Student: The target is FliS, a flagellar export chaperone from Aneurinibacillus. The site is a mostly helical surface centred on its C-terminal stretch, and the binder is an antibody Fv.

The FliS sequence: MTNLAAQQYKQNSVLTATPGEVTLQLYNGLVKFIKMAIASAEQGEIQAVNTNLIKSQDILRELLCTLNMEYPVAKDMAAMYEYMLERLIKANTTKEQAIMEEVLGYAEDFRNTWQQALKLMK

The starting Fv: VH: QVQLVQSGAEVKKPGSSVKVSCKASGYTFTASTISWVRQAPGQGLEWIGGILPLYEITNYNAKFQGRVTITVDKSTTTAYMELSSLRSEDTAVYFCARLIYIDDNFAIDVWGQGTTVTVSS VL: DIQMTQSPSSLSASVGDRVTITCKASQSISDELAWYQQKPGKAPKFLIYAAGTLASGVPDRFSGSGSGTDFTLTISSLQPEDFATYFCQQTYDVPGTFGQGTKLEIK

A model of the two together, with the target as the first chain:
């Protein structure tokens, strides 16, 4: 006999080591700080760019720590988070807004897809 | 450009199964939920279930408990809905549809053309 | 499951009329409501999300409003192509349930 509620609860815990809403908050923070870095770069505020990109990198490191690597999709997610982290380190060194925009796109994709996952797991 | 193309009409006997396909194109298949919705003749719309292809997470309307299976084939960007133990009240047009997350909200932005399934003795 | 009740079930109106269709949720759904237009023999068409935000390409004679449990779709000046059945859908919870529909007939 299969308990539908228990299956949905298991799905909510399968993709990360943290509750799914905490992961969503991390994605929201990541998107926020990259957007603030871009806005700061457009205004020539280099200290603010540095601050917001460091916050973005810290969030990516936290996202990496939350992954449950027993699941195949987590391996692909980890590879992308590491790529994004490398790109944000480079963006902070060079102050290239184009790199910030690239990583923002990936961050928004992760956030939006995770929101759909949480919706389905409810 | 975004398009969902469904398989053709089916006529089935009670107790049998039907499997409807939905070929997606024009977007990143793995990143958007495919929902299945049906409409009986002269009736409203009823959500059957959905799948998010990236994670292959599914959820089903409890009304279809144990009778529906939704799957994907990522290599052909195709979603499938199989409904078993068919009854005459399962006669409907079955739609696949893309669910999007936009502006902190959800909506279905693209619908397939529909697949008529007729269950008759 | 959250129940969505539309009213009226049908109505007749003339070209140029202002038409209002209502949708009521059995519990608060915040602003998480979408509207769809369906013409006979066709799939539904995406019209409004977030209670009041128009989908791309939807004429501005369409508007939506509401929050909580009570929502409206308004067509400010009815056109011949607006003959259709209109459905609301709550997108707050799973299953994303639909209203029973409002059939709009143009005379």

How should I read the comparisons?

Tutor: Every structure here, and every gain or loss in affinity, is a computational estimate rather than a measurement. Each step is compared with the reference, the best design so far. Binder residues are marked VH or VL, with sequential numbering along each chain.

Student: What do VH Leu52→Trp and VL Asp93→Arg do?

Tutor: They are expected to reduce affinity sharply. VH Leu52 originally rests against FliS Thr113, Gln116 and Ala117, and VL Asp93 forms a salt bridge with FliS Lys122. The variant cannot be placed reliably, so crowding by tryptophan and repulsion by arginine are only plausible explanations.

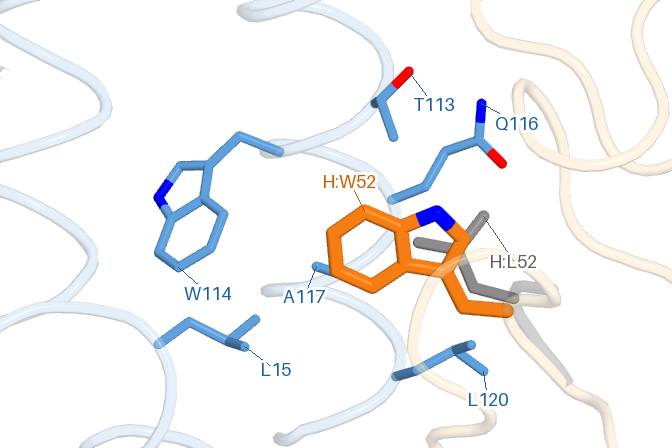
VH Leu52→Trp overlaid on the reference pose, with the old side chain gray, the new one orange, and FliS residues including Thr113, Gln116 and Ala117 blue. These views use one predicted model apiece and draw its polar contacts as dashes; the text goes by what most predictions agree on, which may be fewer bonds.

Student: And VH Leu52→Trp with VL Thr91→Tyr?

Tutor: The calculation strongly disfavors that pair, again without a trustworthy structure. In the reference, the VL Thr91 backbone hydrogen-bonds to FliS Lys119. The shared tryptophan is a suspect, but neither step isolates it.

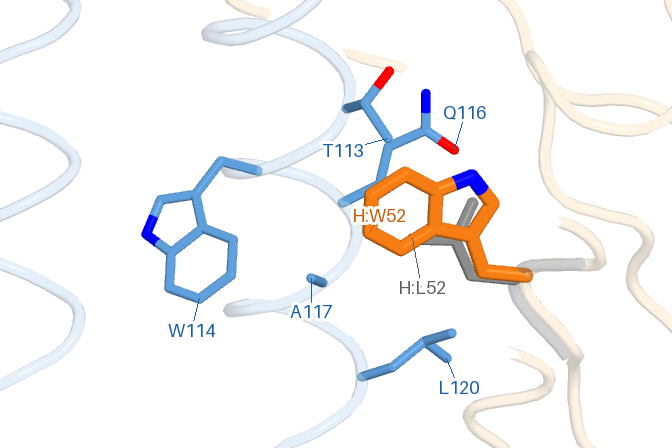
VH Leu52→Trp overlaid on the reference pose beside FliS Thr113, Ala117 and Leu120.

Student: What about VH Ala31→Phe alone?

Tutor: It is predicted to boost binding greatly, and becomes the reference. Alanine offers just a backbone hydrogen bond to FliS Gln116. Phenylalanine keeps it, adds another to FliS Thr113, and lies against FliS Asp109 and Thr113. This CDR-H1 ring probably covers helix surface that a methyl group cannot reach.

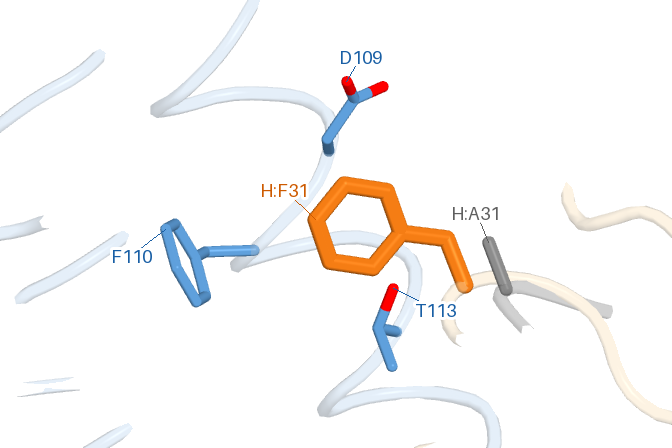
VH Ala31→Phe with FliS Asp109, Phe110 and Thr113.

Student: How do VH Phe106→Arg and VL Tyr92→Met fare?

Tutor: The variant is a much poorer predicted binder. A CDR-H3 ring lying along FliS Gln115, Gln116 and Lys119 gives way to a positive charge near that lysine, suggesting repulsion. Backbone hydrogen bonds from VL residues 91 and 92 to the lysine also disappear, and its new salt bridge with VL Glu32 apparently cannot compensate.

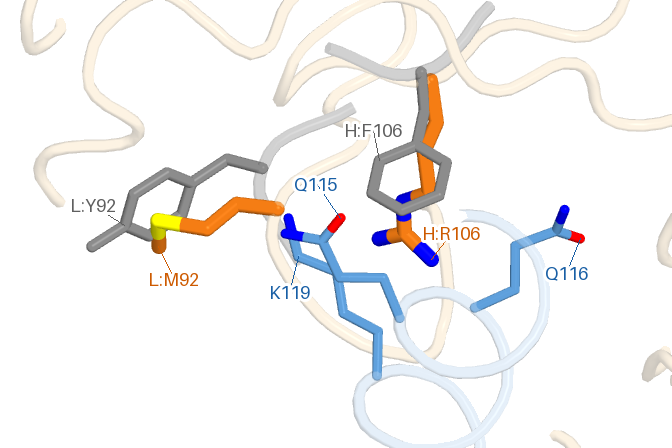
VH Phe106→Arg and VL Tyr92→Met with FliS Gln115, Gln116 and Lys119.

Student: What happens with VH Thr33→Ser and VL Val94→Trp?

Tutor: They are expected to enhance affinity, and both carry forward. Serine keeps the backbone hydrogen bond to FliS Gln116 but lacks threonine's side-chain bond. In CDR-L3, valine touches FliS Lys119, whereas tryptophan settles on FliS Leu120. Burying that leucine under a broad ring may help, though this step cannot separate the substitutions.

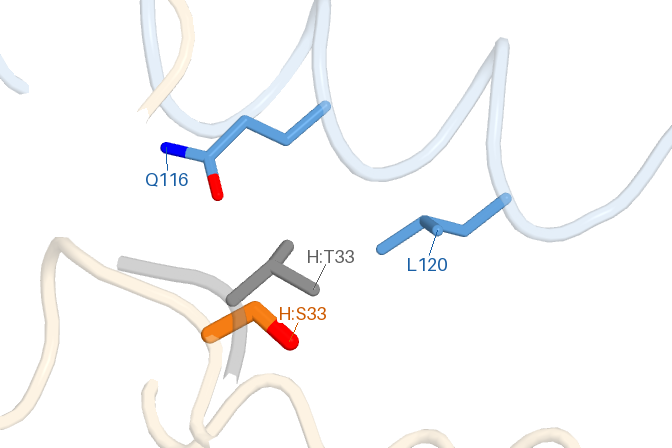
VH Thr33→Ser with FliS Gln116 and Leu120.

Student: And VH Glu56→Met with VH Phe106→Leu?

Tutor: That pair underperforms in silico. Methionine still meets FliS Val73, and leucine still meets FliS Gln116, Lys119 and Leu120. Neighboring contacts are both gained and lost, leaving no clear explanation.

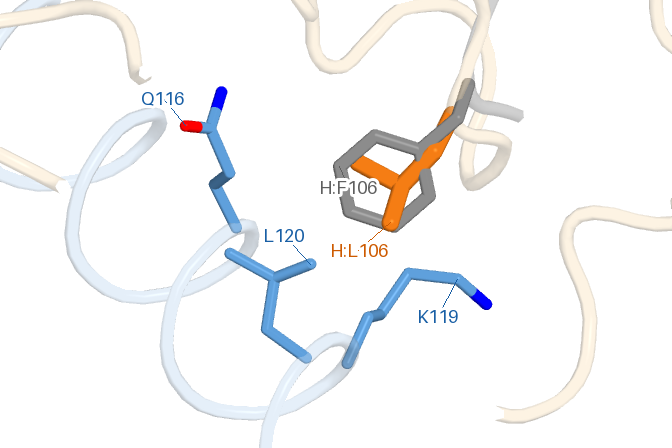
VH Phe106→Leu with FliS Gln116, Lys119 and Leu120.

Student: What does VL Trp94→Val do by itself?

Tutor: It is predicted to diminish binding greatly. Valine returns to FliS Lys119, and FliS Leu120 loses contact with both the tryptophan and VH Phe106. Some hydrogen bonds return elsewhere, but evidently do not make up the difference. This isolates tryptophan's value alongside VH Ser33.

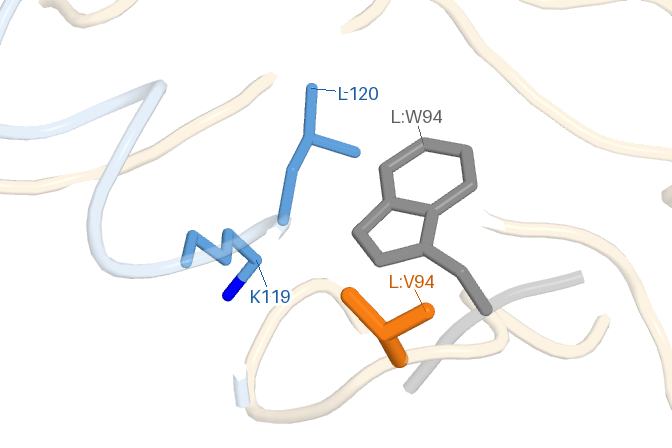
VL Trp94→Val with FliS Lys119 and Leu120.

Student: How about VH Tyr55→Arg with VH Phe106→Met?

Tutor: They are heavily disfavored by the calculation, and no dependable pose emerges. In the reference, VH Tyr55 occupies a largely nonpolar patch of FliS Met77, Thr113, Trp114 and Ala117. A charge would probably suit it poorly, but losing the VH Phe106 ring could matter too.

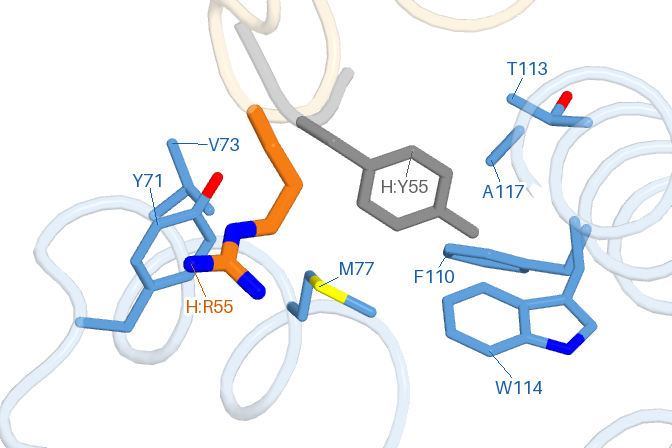
VH Tyr55→Arg overlaid on the reference pose near FliS Met77, Thr113, Trp114 and Ala117.

Student: What comes of VH Ser32→Asn and VL Gly96→Phe?

Tutor: This variant outperforms the reference in silico and replaces it. VH residue 32 only grazes FliS Gln116 either way. Glycine has no lasting target contact, while phenylalanine reaches FliS Leu120, whose backbone also gains hydrogen bonds from VH Asn59 and VL Trp94. The new ring seems the likelier contributor, although it is not isolated.

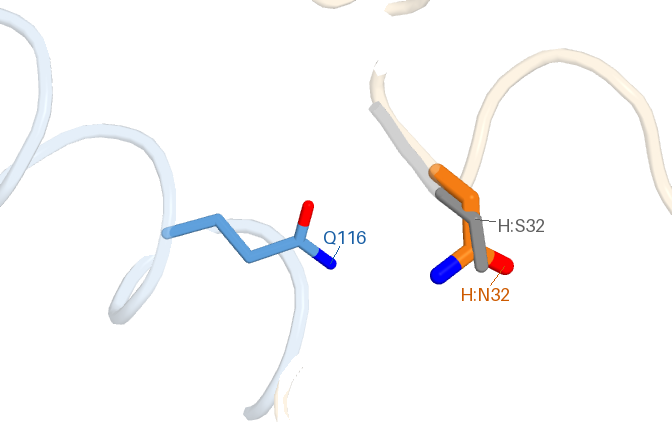
VH Ser32→Asn with FliS Gln116.

Student: And VH Tyr55→Phe with VL Trp94→Val?

Tutor: Expected affinity falls steeply. Phenylalanine retains tyrosine's packing partners. Valine still touches FliS Leu120, but gives up the hydrogen bond to its backbone and the contacts with FliS Lys122. That fits the earlier valine result, without ruling out a role for tyrosine's hydroxyl.

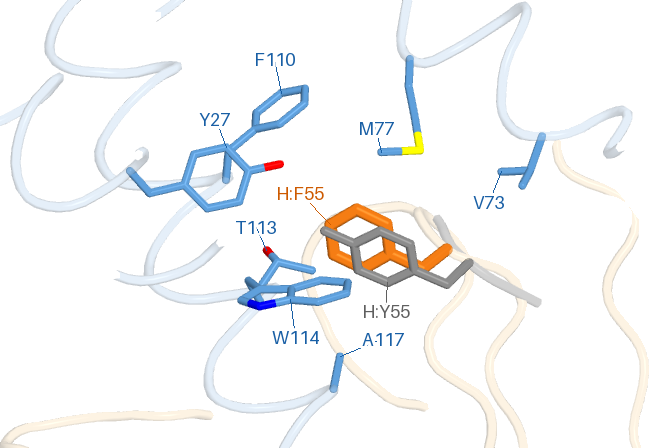
VH Tyr55→Phe near FliS Met77, Thr113, Trp114 and Ala117.

Student: What about VH Phe31→Tyr and VH Tyr101→Thr?

Tutor: They give a far poorer predicted binder. VH Tyr31 stays against FliS Asp109 but no longer packs against FliS Phe110 or Thr113, perhaps because its hydroxyl shifts the ring. VH Thr101 makes hydrogen bonds, yet lacks tyrosine's packing along FliS Gln116 and Lys119. Either loss could contribute.

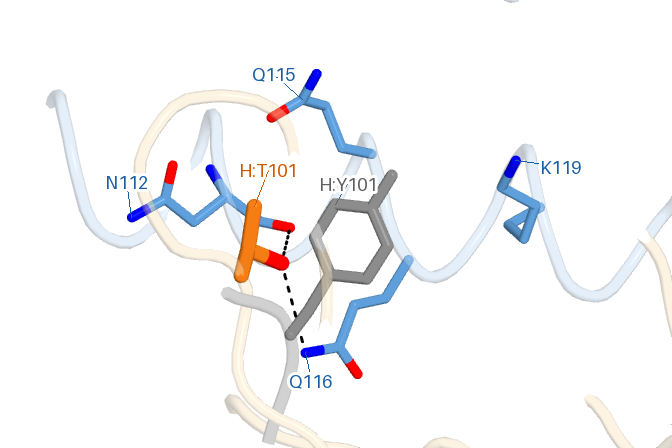
VH Tyr101→Thr with FliS Asn112, Gln115, Gln116 and Lys119.

Student: How do VH Ile57→Val and VL Asp93→Trp compare?

Tutor: They are predicted to diminish binding. The shorter valine keeps FliS Met121 but loses FliS Ala117, while tryptophan leans on FliS Lys122 in place of a salt bridge. Both reach and charge pairing may count.

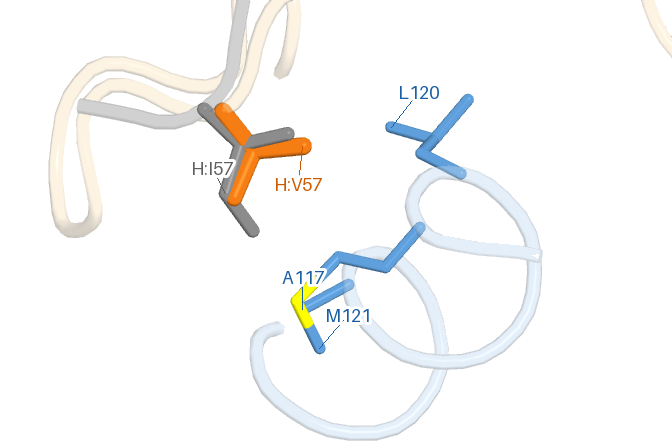
VH Ile57→Val with FliS Ala117, Leu120 and Met121.

Student: Suppose VH Phe31→Tyr comes with VL Trp94→Tyr?

Tutor: That underperforms by a wide margin in silico. VH Tyr31 again loses packing against FliS Phe110 and Thr113. VL Tyr94 touches FliS Lys119 and Leu120 without tryptophan's hydrogen bonds to FliS Leu120 and Lys122. At one position or both, merely being aromatic seems insufficient.

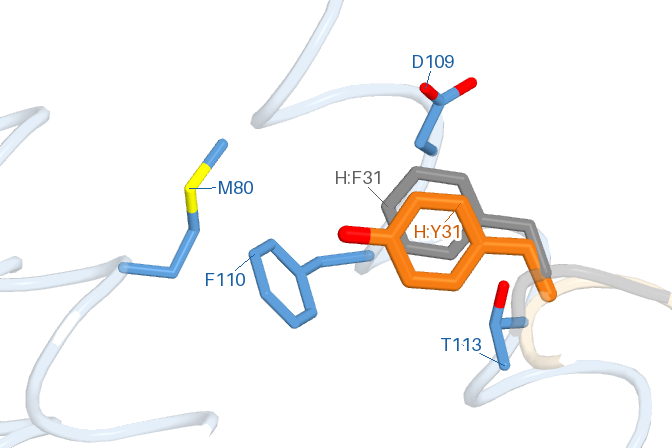
VH Phe31→Tyr with FliS Met80, Asp109, Phe110 and Thr113.

Student: And VH Glu56→Asp with VL Trp94→Val?

Tutor: The pair is expected to reduce affinity. The shorter aspartate loses steady contact with FliS Val73, and valine only brushes FliS Lys119, Leu120 and Lys122. The contacts do not explain why the drop is milder than in the earlier steps with this valine substitution.

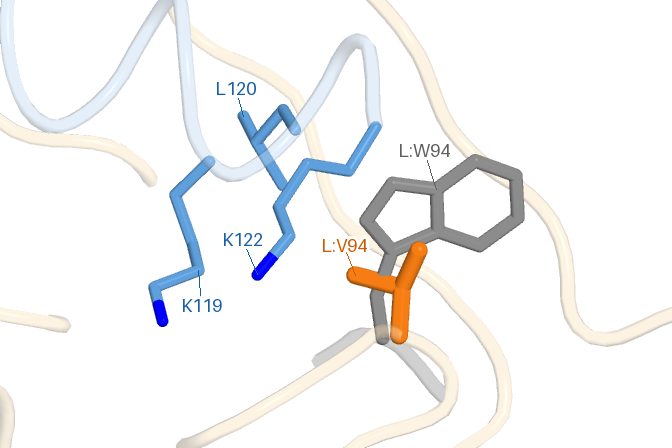
VL Trp94→Val near FliS Lys119, Leu120 and Lys122, with the reference binder overlaid on the variant's pose.

Student: What do VH Tyr55→Asn and VL Asp93→Gln give?

Tutor: A much poorer predicted binder, whose placement is too uncertain to read. Small, polar asparagine presumably covers the patch around FliS Trp114 less well, and neutral glutamine cannot form a salt bridge with FliS Lys122.

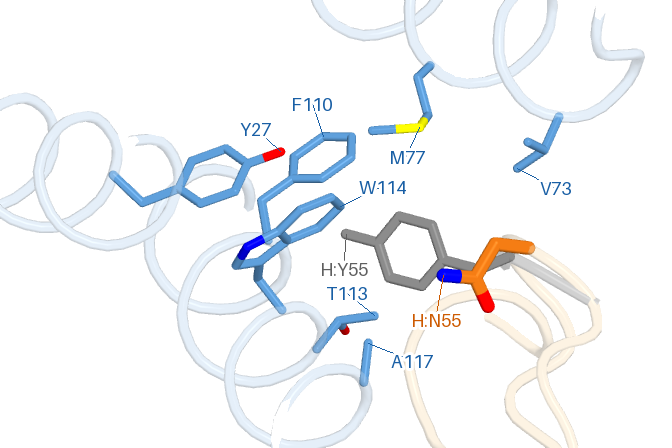
VH Tyr55→Asn with FliS Met77, Thr113, Trp114 and Ala117.

Student: And VL Asp93→Gln with VL Phe96→Ile?

Tutor: The calculation strongly disfavors them. Neither new residue holds a steady target contact, so the salt bridge to FliS Lys122 and the ring against FliS Leu120 both go. VH Phe106 also leaves that leucine, and VL Glu32 loses its salt bridge to FliS Lys119, suggesting wider loosening.

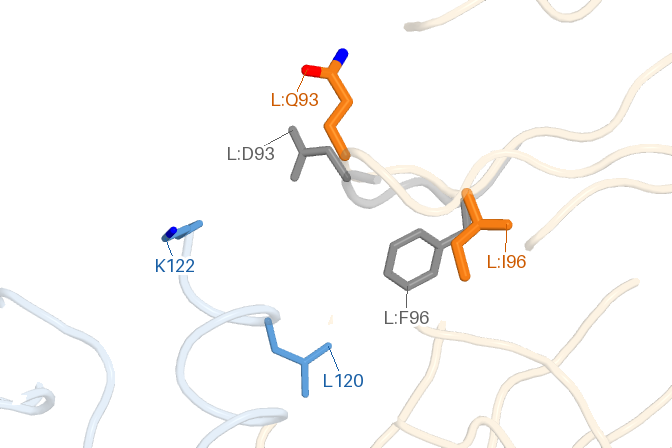
VL Asp93→Gln and VL Phe96→Ile with FliS Leu120 and Lys122.

Student: Which design ranks highest overall?

Tutor: The one carrying VH Ala31→Phe, Ser32→Asn and Thr33→Ser, with VL Val94→Trp and Gly96→Phe. It is a far better predicted binder than the start, with a confidently modelled interface.

Its sequences: VH: QVQLVQSGAEVKKPGSSVKVSCKASGYTFTFNSISWVRQAPGQGLEWIGGILPLYEITNYNAKFQGRVTITVDKSTTTAYMELSSLRSEDTAVYFCARLIYIDDNFAIDVWGQGTTVTVSS VL: DIQMTQSPSSLSASVGDRVTITCKASQSISDELAWYQQKPGKAPKFLIYAAGTLASGVPDRFSGSGSGTDFTLTISSLQPEDFATYFCQQTYDWPFTFGQGTKLEIK

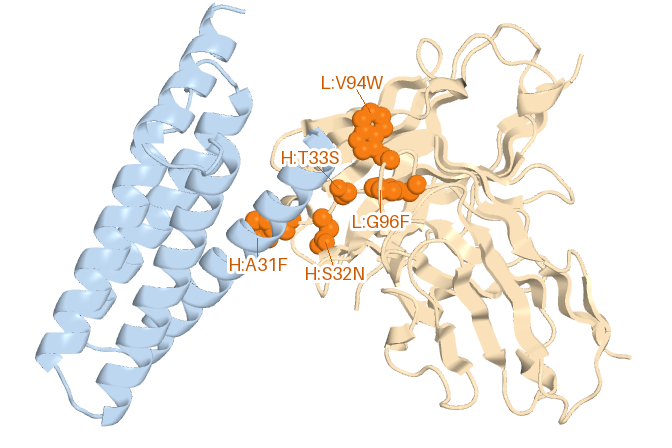
The whole final complex, with FliS pale blue, the Fv pale orange, and side chains that differ from the start as orange spheres.

Student: So what does FliS want from a binder?

Tutor: The predictions favor aromatic and nonpolar cover along its C-terminal helix. The clearest cases, each isolated by a single substitution, are VH Phe31 against FliS Asp109, Phe110 and Thr113, and VL Trp94 against FliS Leu120 and Lys122.

Paired substitutions give more tentative support to VL Phe96 and VH Phe106 around FliS Leu120, VH Tyr55 by FliS Met77 and Trp114, VH Tyr101 along FliS Gln116 and Lys119, and aliphatic VH Leu52 and Ile57 over FliS Ala117. Acidic residues complete the modelled interface, with VL Asp93 meeting FliS Lys122 and VL Glu32 meeting FliS Lys119.

The predictions disfavor shrinking VL Trp94. With less certainty about individual causes, they also argue against positive charge near those lysines, losing the acid at VL 93, tryptophan at VH 52, tyrosine at VH 31, and charged or small polar side chains at VH 55.